Designing a nanobody against a Roseovarius DUF1330 protein

How does one cover a surface where greasy side chains lie beside amides and charges? Burying nonpolar groups is favorable, but stripping water from polar ones is costly unless they find new partners. Our target, a DUF1330 domain-containing protein from Roseovarius, poses this problem at a site where a helix meets several strands. Nothing here is measured in a lab: every structure is predicted, and every effect is judged by the model's score for the interface.

The target sequence is: MGARAPHTASQPHQRLKKEVSMSTVMLSQITVKDPEKFQDYLGKSKSVAGRYGAELLYAGQVQDVLHGTPVAHRMIVMVRFPDRAALRGWFDDPEYKAIVPLREAASDQVLVAYSDAS

The starting binder, a nanobody (VHH), is: QVQLQESGGGLVQAGGSLRLSCAASGRTLGIFGAGWFRQAPGKEREFVAAIFILINYTKYVDSVKGRFTISRDNSKNTVYLEMNSLKPEDTAVYYCGAGNDPAAPLEGPDYFDYWGQGTQVTVSS

This is the structural model for those sequences.
Amino acid sequence: MGARAPHTASQPHQRLKKEVSMSTVMLSQITVKDPEKFQDYLGKSKSVAGRYGAELLYAGQVQDVLHGTPVAHRMIVMVRFPDRAALRGWFDDPEYKAIVPLREAASDQVLVAYSDAS
Amino acid sequence: QVQLQESGGGLVQAGGSLRLSCAASGRTLGIFGAGWFRQAPGKEREFVAAIFILINYTKYVDSVKGRFTISRDNSKNTVYLEMNSLKPEDTAVYYCGAGNDPAAPLEGPDYFDYWGQGTQVTVSS
Repeated sequence: MGARAPHTASQPHQRLKKEVSMSTVMLSQITVKDPEKFQDYLGKSKSVAGRYGAELLYAGQVQDVLHGTPVAHRMIVMVRFPDRAALRGWFDDPEYKAIVPLREAASDQVLVAYSDAS
Repeated sequence: QVQLQESGGGLVQAGGSLRLSCAASGRTLGIFGAGWFRQAPGKEREFVAAIFILINYTKYVDSVKGRFTISRDNSKNTVYLEMNSLKPEDTAVYYCGAGNDPAAPLEGPDYFDYWGQGTQVTVSS
């Protein structure tokens, strides 16, 4: 813990309140190719992600395109992780890597990590 | 907490039709599956039909294929079972389930975390 880090104007030694933060979100945009394999993938992926504190925020399909170019994938899944390290830990976990062939057989996905603007 | 309420059961003659409804209330975020099970007196609860809500993927027990249709209202809070060409062997209490247990198959009872109280369907010959 260097003295340089505590010199920021914000509260370097203060932690945010204990309430849940939305600071790291993973968005999956998904086209399902094989429904049974996709259900299997979801179960296995959720089991691994749970060890990293993952929480489902939303899942849904395109209802209407309100403006602009239609999205390529019609389904989204949004998951919050406690922080970026947890999300990377999940994605790089050997158990998750082992189910990647199932993910690819079941679906075409784009997985993107987002951080809040703070 | 999700609460499920079935309706639409009753007495019908063989060859007849019924439409069961399952209305969900409460916090439904994270529920990706809904389904119908039935239980005749003295028997174990058996799978009838289920839907993977996100993509409207459906599964049925063989004995009801072509006769029963599971569907979902676009409002996302109601699931239906259209039952046609009913037979006396379809007589049972029908239970609606909802959930998303990743360790269980969609057609299995352990997939579902929430259950309704059941509605009686009686098919007379």

Numbering runs sequentially along each chain and follows no antibody scheme. At the start, the binder's CDR1 loop rests on the target's strands, CDR2 spans strands and helix, and CDR3 lies along the helix. Each mutant is made from and compared with the best design so far, called the baseline.

We begin with A103F in CDR3, where Ala103 has no stable contact with the target. Predicted affinity is about unchanged, and the baseline stays. Phe103 does reach target Leu42 and Lys46, so new contact alone need not bring a gain.

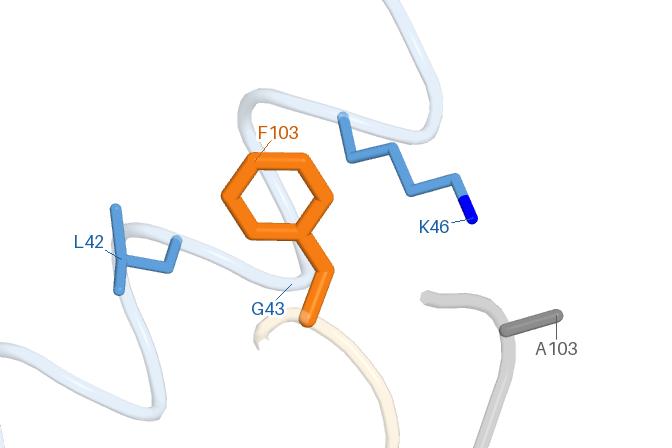
A103F beside target Leu42, Gly43 and Lys46, with the old binder laid onto the new pose (old side chain gray, new one orange, target residues blue). Here and below, any dashes link polar atoms that lie close in one sampled model; only those that persist from model to model count as bonds in the text.

F32L changes a CDR1 ring that rests on target Leu56 and Ala59. This mutant is predicted to bind more weakly. The model cannot place it reliably, so its contacts are unknown, but leucine may be too small or the wrong shape to cover the strands as the flat ring does.

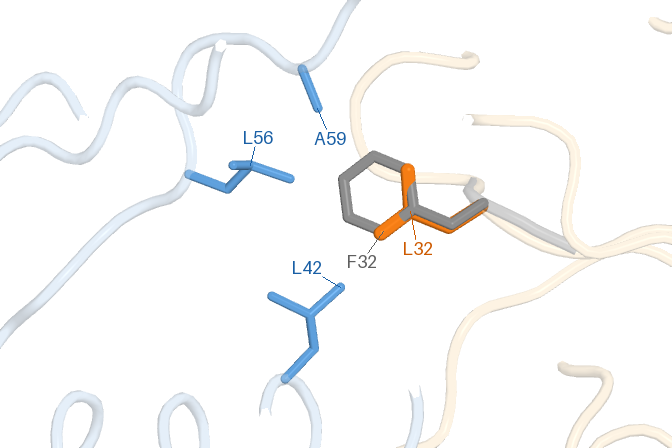
F32L with target Leu42, Leu56 and Ala59.

In CDR2, L54S replaces a leucine that lies against target Ala59 and Met75 and makes a backbone hydrogen bond to Gln61. The mutation is expected to reduce affinity, and no dependable pose emerges. Serine could offer the same backbone bond, so the likelier loss is nonpolar packing.

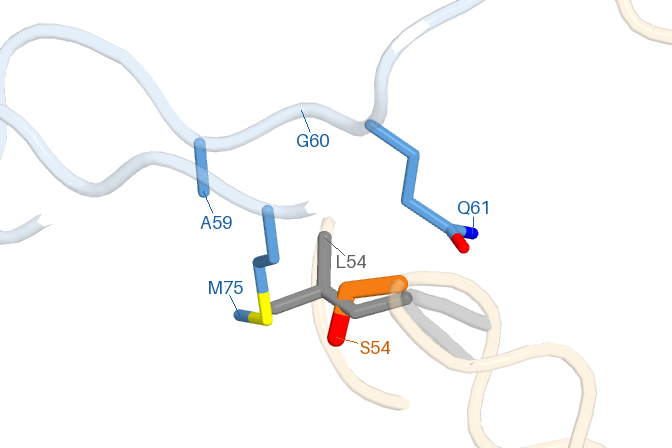
L54S with target Ala59, Gly60, Gln61 and Met75.

K59N alters the CDR2 lysine that forms a salt bridge with target Glu36. By the score, the mutant is inferior. Its binding mode is uncertain, though a shorter, neutral asparagine presumably cannot replace the charge pairing.

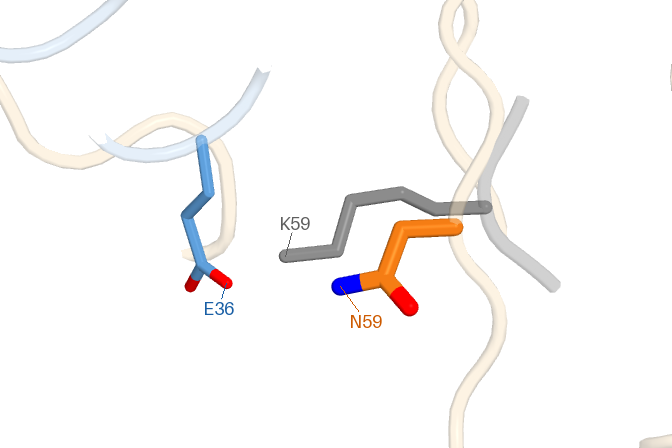
K59N beside target Glu36.

F32S+L54N changes two binder residues that between them touch target Leu56, Ala59, Gln61 and Met75. The pair is predicted to impair binding and yields no trustworthy pose. We cannot divide the blame, but the result agrees with the single mutants at these positions in suggesting that the strands prefer a nonpolar cover.

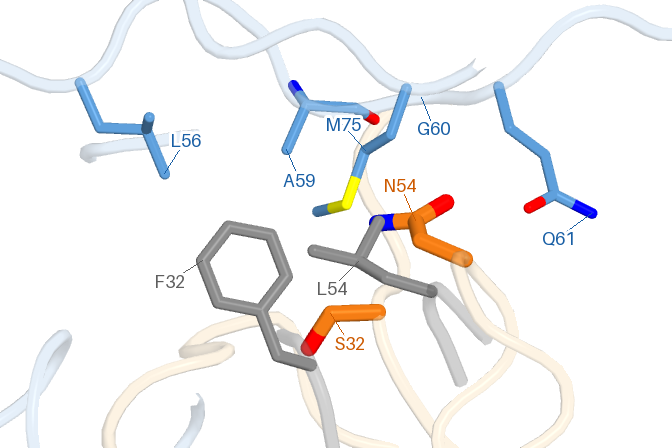
F32S+L54N with target Leu56, Ala59, Gly60, Gln61 and Met75.

L29G+P102A involves two loops: Leu29 in CDR1 grazes target Leu57, while Pro102 in CDR3 sits against target Gly43 and Lys46. Weaker binding is predicted, with the complex left poorly defined. Both mutations remove carbon and loosen the backbone, so either could be responsible.

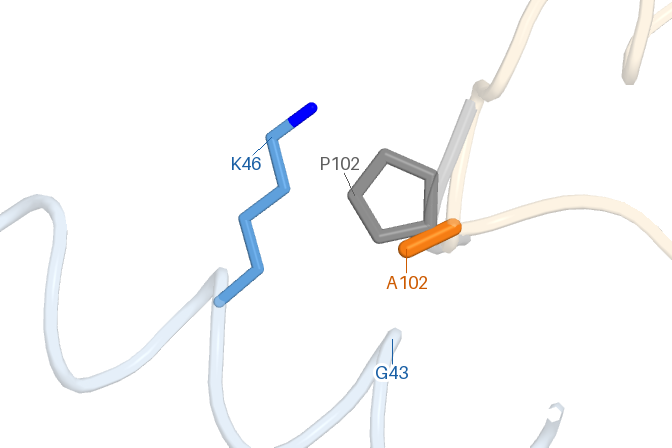
P102A in the double mutant, laid onto the earlier design's pose, with target Gly43 and Lys46.

P102A alone isolates the proline and its contact with target Gly43 and Lys46. It too is inferior by the score, again without a reliable pose. This mutation is thus enough to do harm, perhaps because alanine offers less surface for packing. The effect of L29G remains unknown.

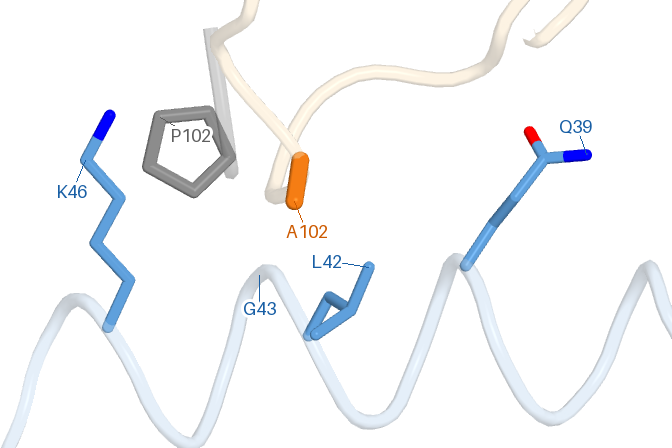
P102A laid onto the earlier design's pose, with target Gln39, Leu42, Gly43 and Lys46.

G30L adds a side chain in CDR1 where Gly30 only brushes target Leu56. We expect reduced affinity from this mutant. The model settles on no clear arrangement, so contacts cannot tell us why; the loop may need glycine's flexibility or lack room for leucine.

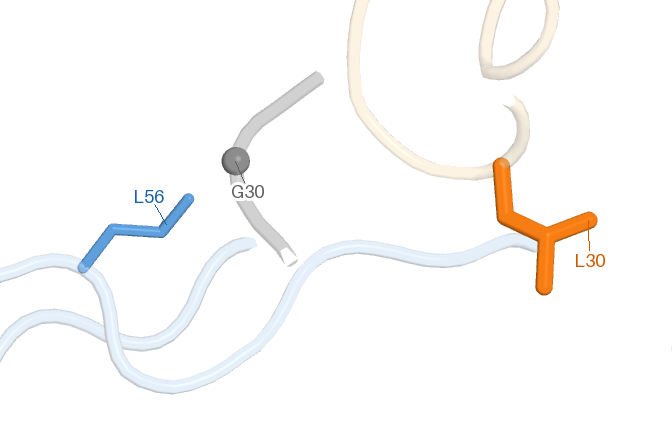
G30L laid onto the earlier design's pose, beside target Leu56.

L29S+Y111E replaces Leu29, in glancing contact with target Leu57, and Tyr111 of CDR3, which has no persistent target contact. The combination is predicted to improve binding and becomes the baseline. Neither new residue holds onto the target, but binder Asp101 now meets target Lys46. An indirect effect on how the loops sit is plausible, although neither mutation can be credited separately.

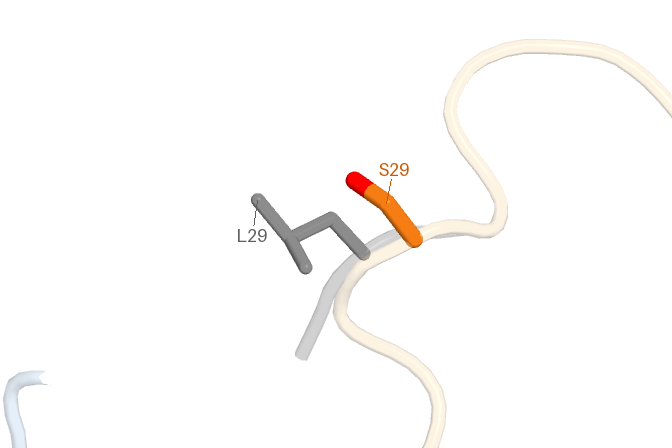
L29S, with the old binder laid onto the new pose and no target residue near enough to draw.

Now consider A103F on this baseline, where Ala103 already touches target Leu42 and Lys46. Here it is predicted to impair binding, and alanine stays. Phe103 keeps both contacts and adds target Val77, but binder Pro102 and Ala104 lose their backbone hydrogen bonds to target Gln39. The ring probably displaces the loop. Notice that a mutation tolerated in one background can be costly in another.

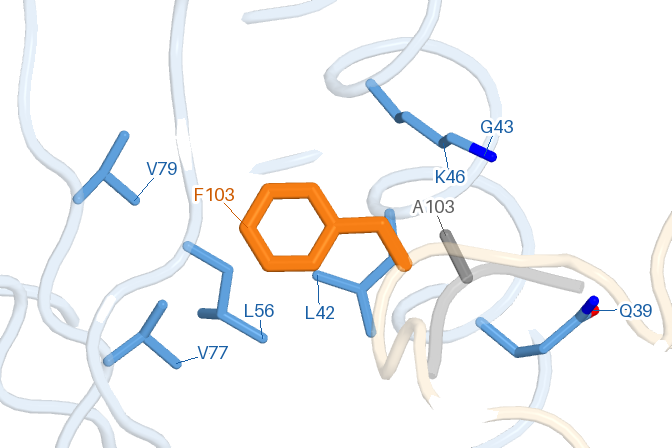
A103F among target Gln39, Leu42, Gly43, Lys46, Leu56, Val77 and Val79.

P102F replaces a proline that now lies against target Leu56 and bonds through its backbone to Gln39. The mutant is predicted to bind more tightly and is carried forward. Phe102 contacts target Leu42, Leu56, Ala59 and Val77, while binder Asp101 loses its packing against Lys46. The ring appears to fill a nonpolar hollow between helix and strands. Taken with the earlier alanine result, this suggests that nonpolar bulk matters more here than proline's rigidity.

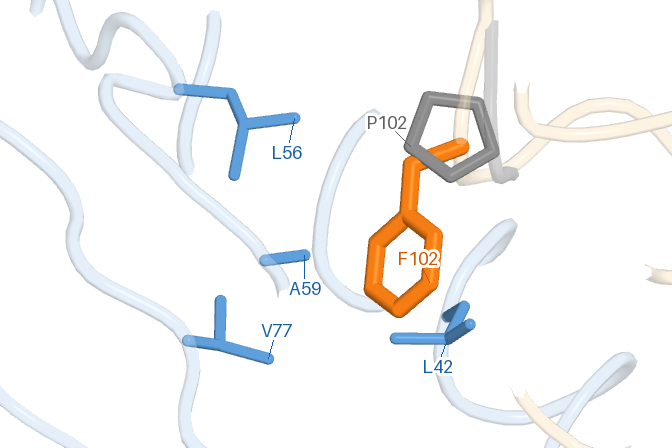
P102F with target Leu42, Leu56, Ala59 and Val77.

F52N puts an amide in CDR2, where Phe52 leans on target Gln39. The score rates it about equal to the baseline, so it is not kept. Asn52 hydrogen-bonds to Gln39 in place of the ring's packing, and binder Ile55 loses contact with target Pro35. Gain and loss may simply cancel.

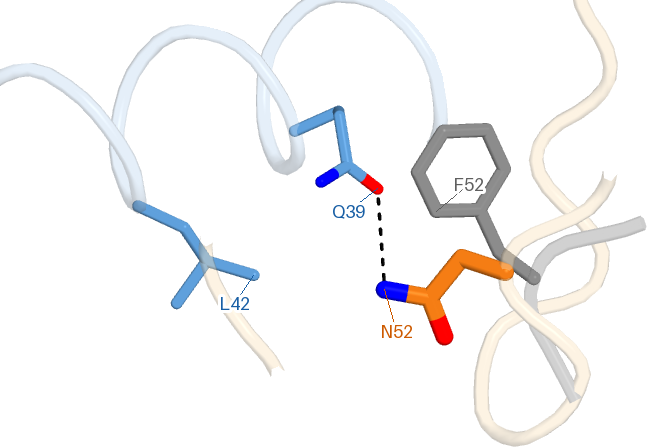
F52N beside target Gln39 and Leu42.

P109E introduces a charge at a CDR3 proline with no lasting target contact. Expected affinity hardly moves, and the baseline stands. Glu109 finds no regular partner on the target either, which probably explains the indifference.

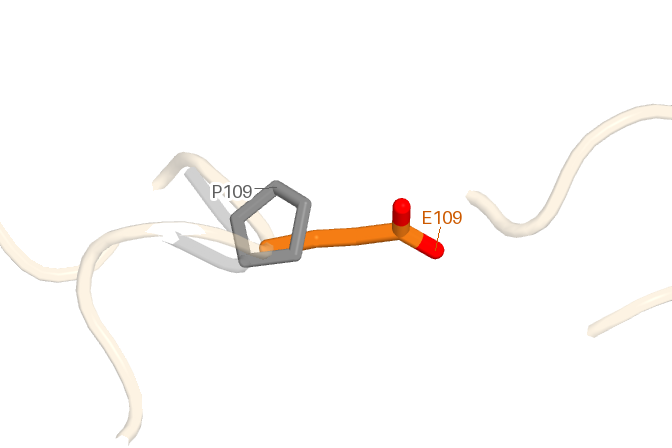
P109E, with no target residue close enough to be shown.

F52Q exchanges the binder ring resting on target Gln39 for an amide one carbon longer than asparagine. This is expected to enhance affinity, and the mutant becomes the baseline. Gln52 both hydrogen-bonds to Gln39 and packs against it, and the backbone of binder Phe102 gains a bond to the same residue. The extra reach seems to let glutamine combine what phenylalanine and asparagine each offer separately.

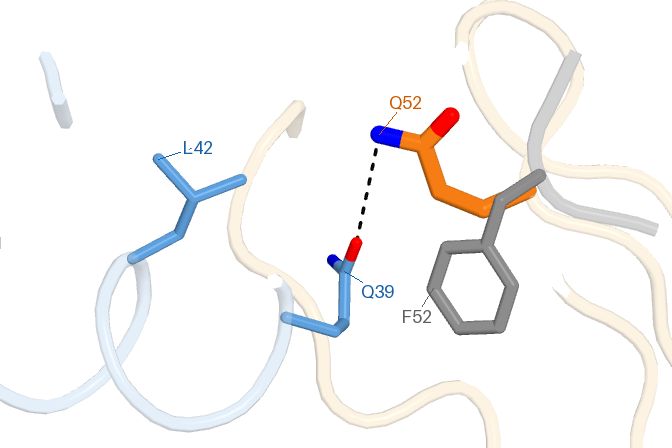
F52Q beside target Gln39 and Leu42.

A103S adds a hydroxyl to the CDR3 alanine lying against target Leu42 and Lys46. Binding is predicted to stay much the same, so alanine is retained. Ser103 preserves those contacts and hydrogen-bonds to the backbone of Leu42. That bond may only repay the cost of taking the hydroxyl out of water.

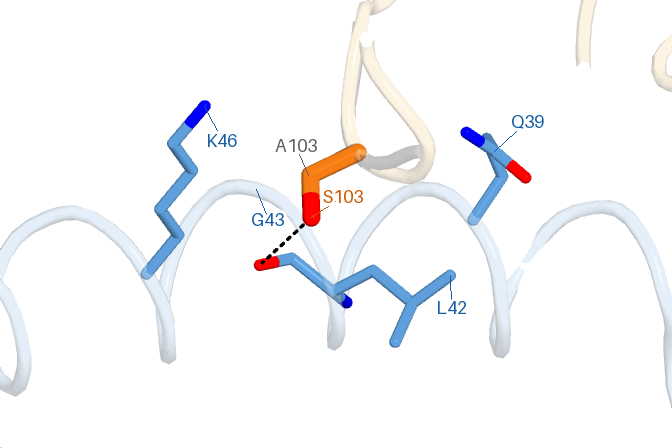
A103S with target Gln39, Leu42, Gly43 and Lys46.

I55W enlarges a CDR2 residue in contact with target Pro35, Phe38 and Met75. The mutant is predicted to bind far more weakly and is set aside. Trp55 keeps those partners, adds target Val32 and Leu42, and forms its own hydrogen bond to Gln39. However, binder Gln52 loses both its bond and its packing with Gln39, and binder Phe102 loses its backbone bond there. The bulky indole probably disrupts a network worth more than the added contact.

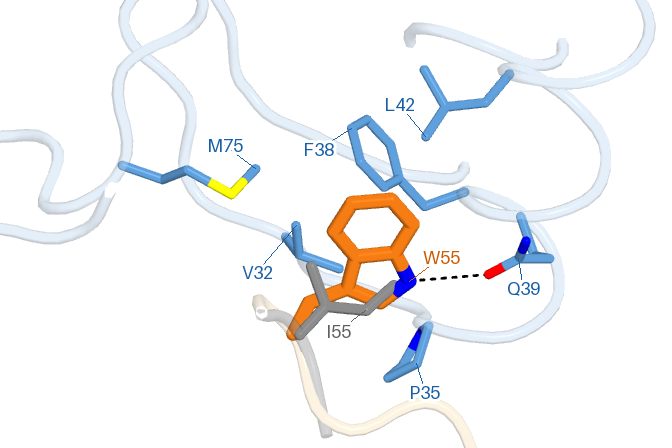
I55W among target Val32, Pro35, Phe38, Gln39, Leu42 and Met75.

The best design overall carries L29S+F52Q+P102F+Y111E. It is far superior to the start by the score, and its interface is modelled with confidence.

Its sequence is: QVQLQESGGGLVQAGGSLRLSCAASGRTSGIFGAGWFRQAPGKEREFVAAIQILINYTKYVDSVKGRFTISRDNSKNTVYLEMNSLKPEDTAVYYCGAGNDFAAPLEGPDEFDYWGQGTQVTVSS

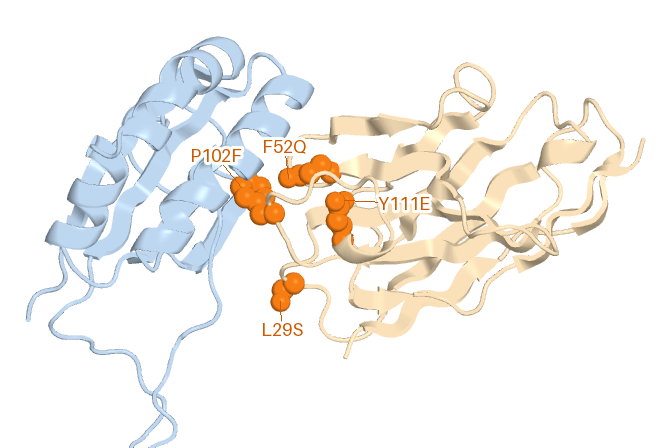
The whole final complex, with the target pale blue, the binder pale orange and the side chains that differ from the start as orange spheres.

What does this target want from a binder? The predictions favor a nonpolar cover over the strands and the adjoining side of the helix. Aromatic rings suit binder positions 32 and 102: both lie on target Leu56 and Ala59, and Phe102 also reaches Leu42 and Val77. Aliphatic side chains suit positions 54 and 55, with Leu54 along target Ala59 to Gln61 and Met75, and Ile55 against Pro35, Phe38 and Met75. Binder Tyr57, never varied, rests on target Pro35, Glu36 and Gln39.

The predictions also favor well-placed polar partners for the helix. Target Gln39 is held by a glutamine at binder position 52 and by the backbone at 102 and 104, with a small alanine or serine at 103. Binder Asp101 forms a salt bridge with target Lys46. Binder Lys59 seems worth keeping, although its initial salt bridge is not among the final contacts, and Ser29 and Glu111 are supported only as a pair. The changes to avoid, by these predictions, are smaller or polar residues at 32 and 54, alanine at 102, leucine in place of Gly30, and large rings at 103 or especially 55, which gain contact at the expense of the existing hydrogen bonds to target Gln39.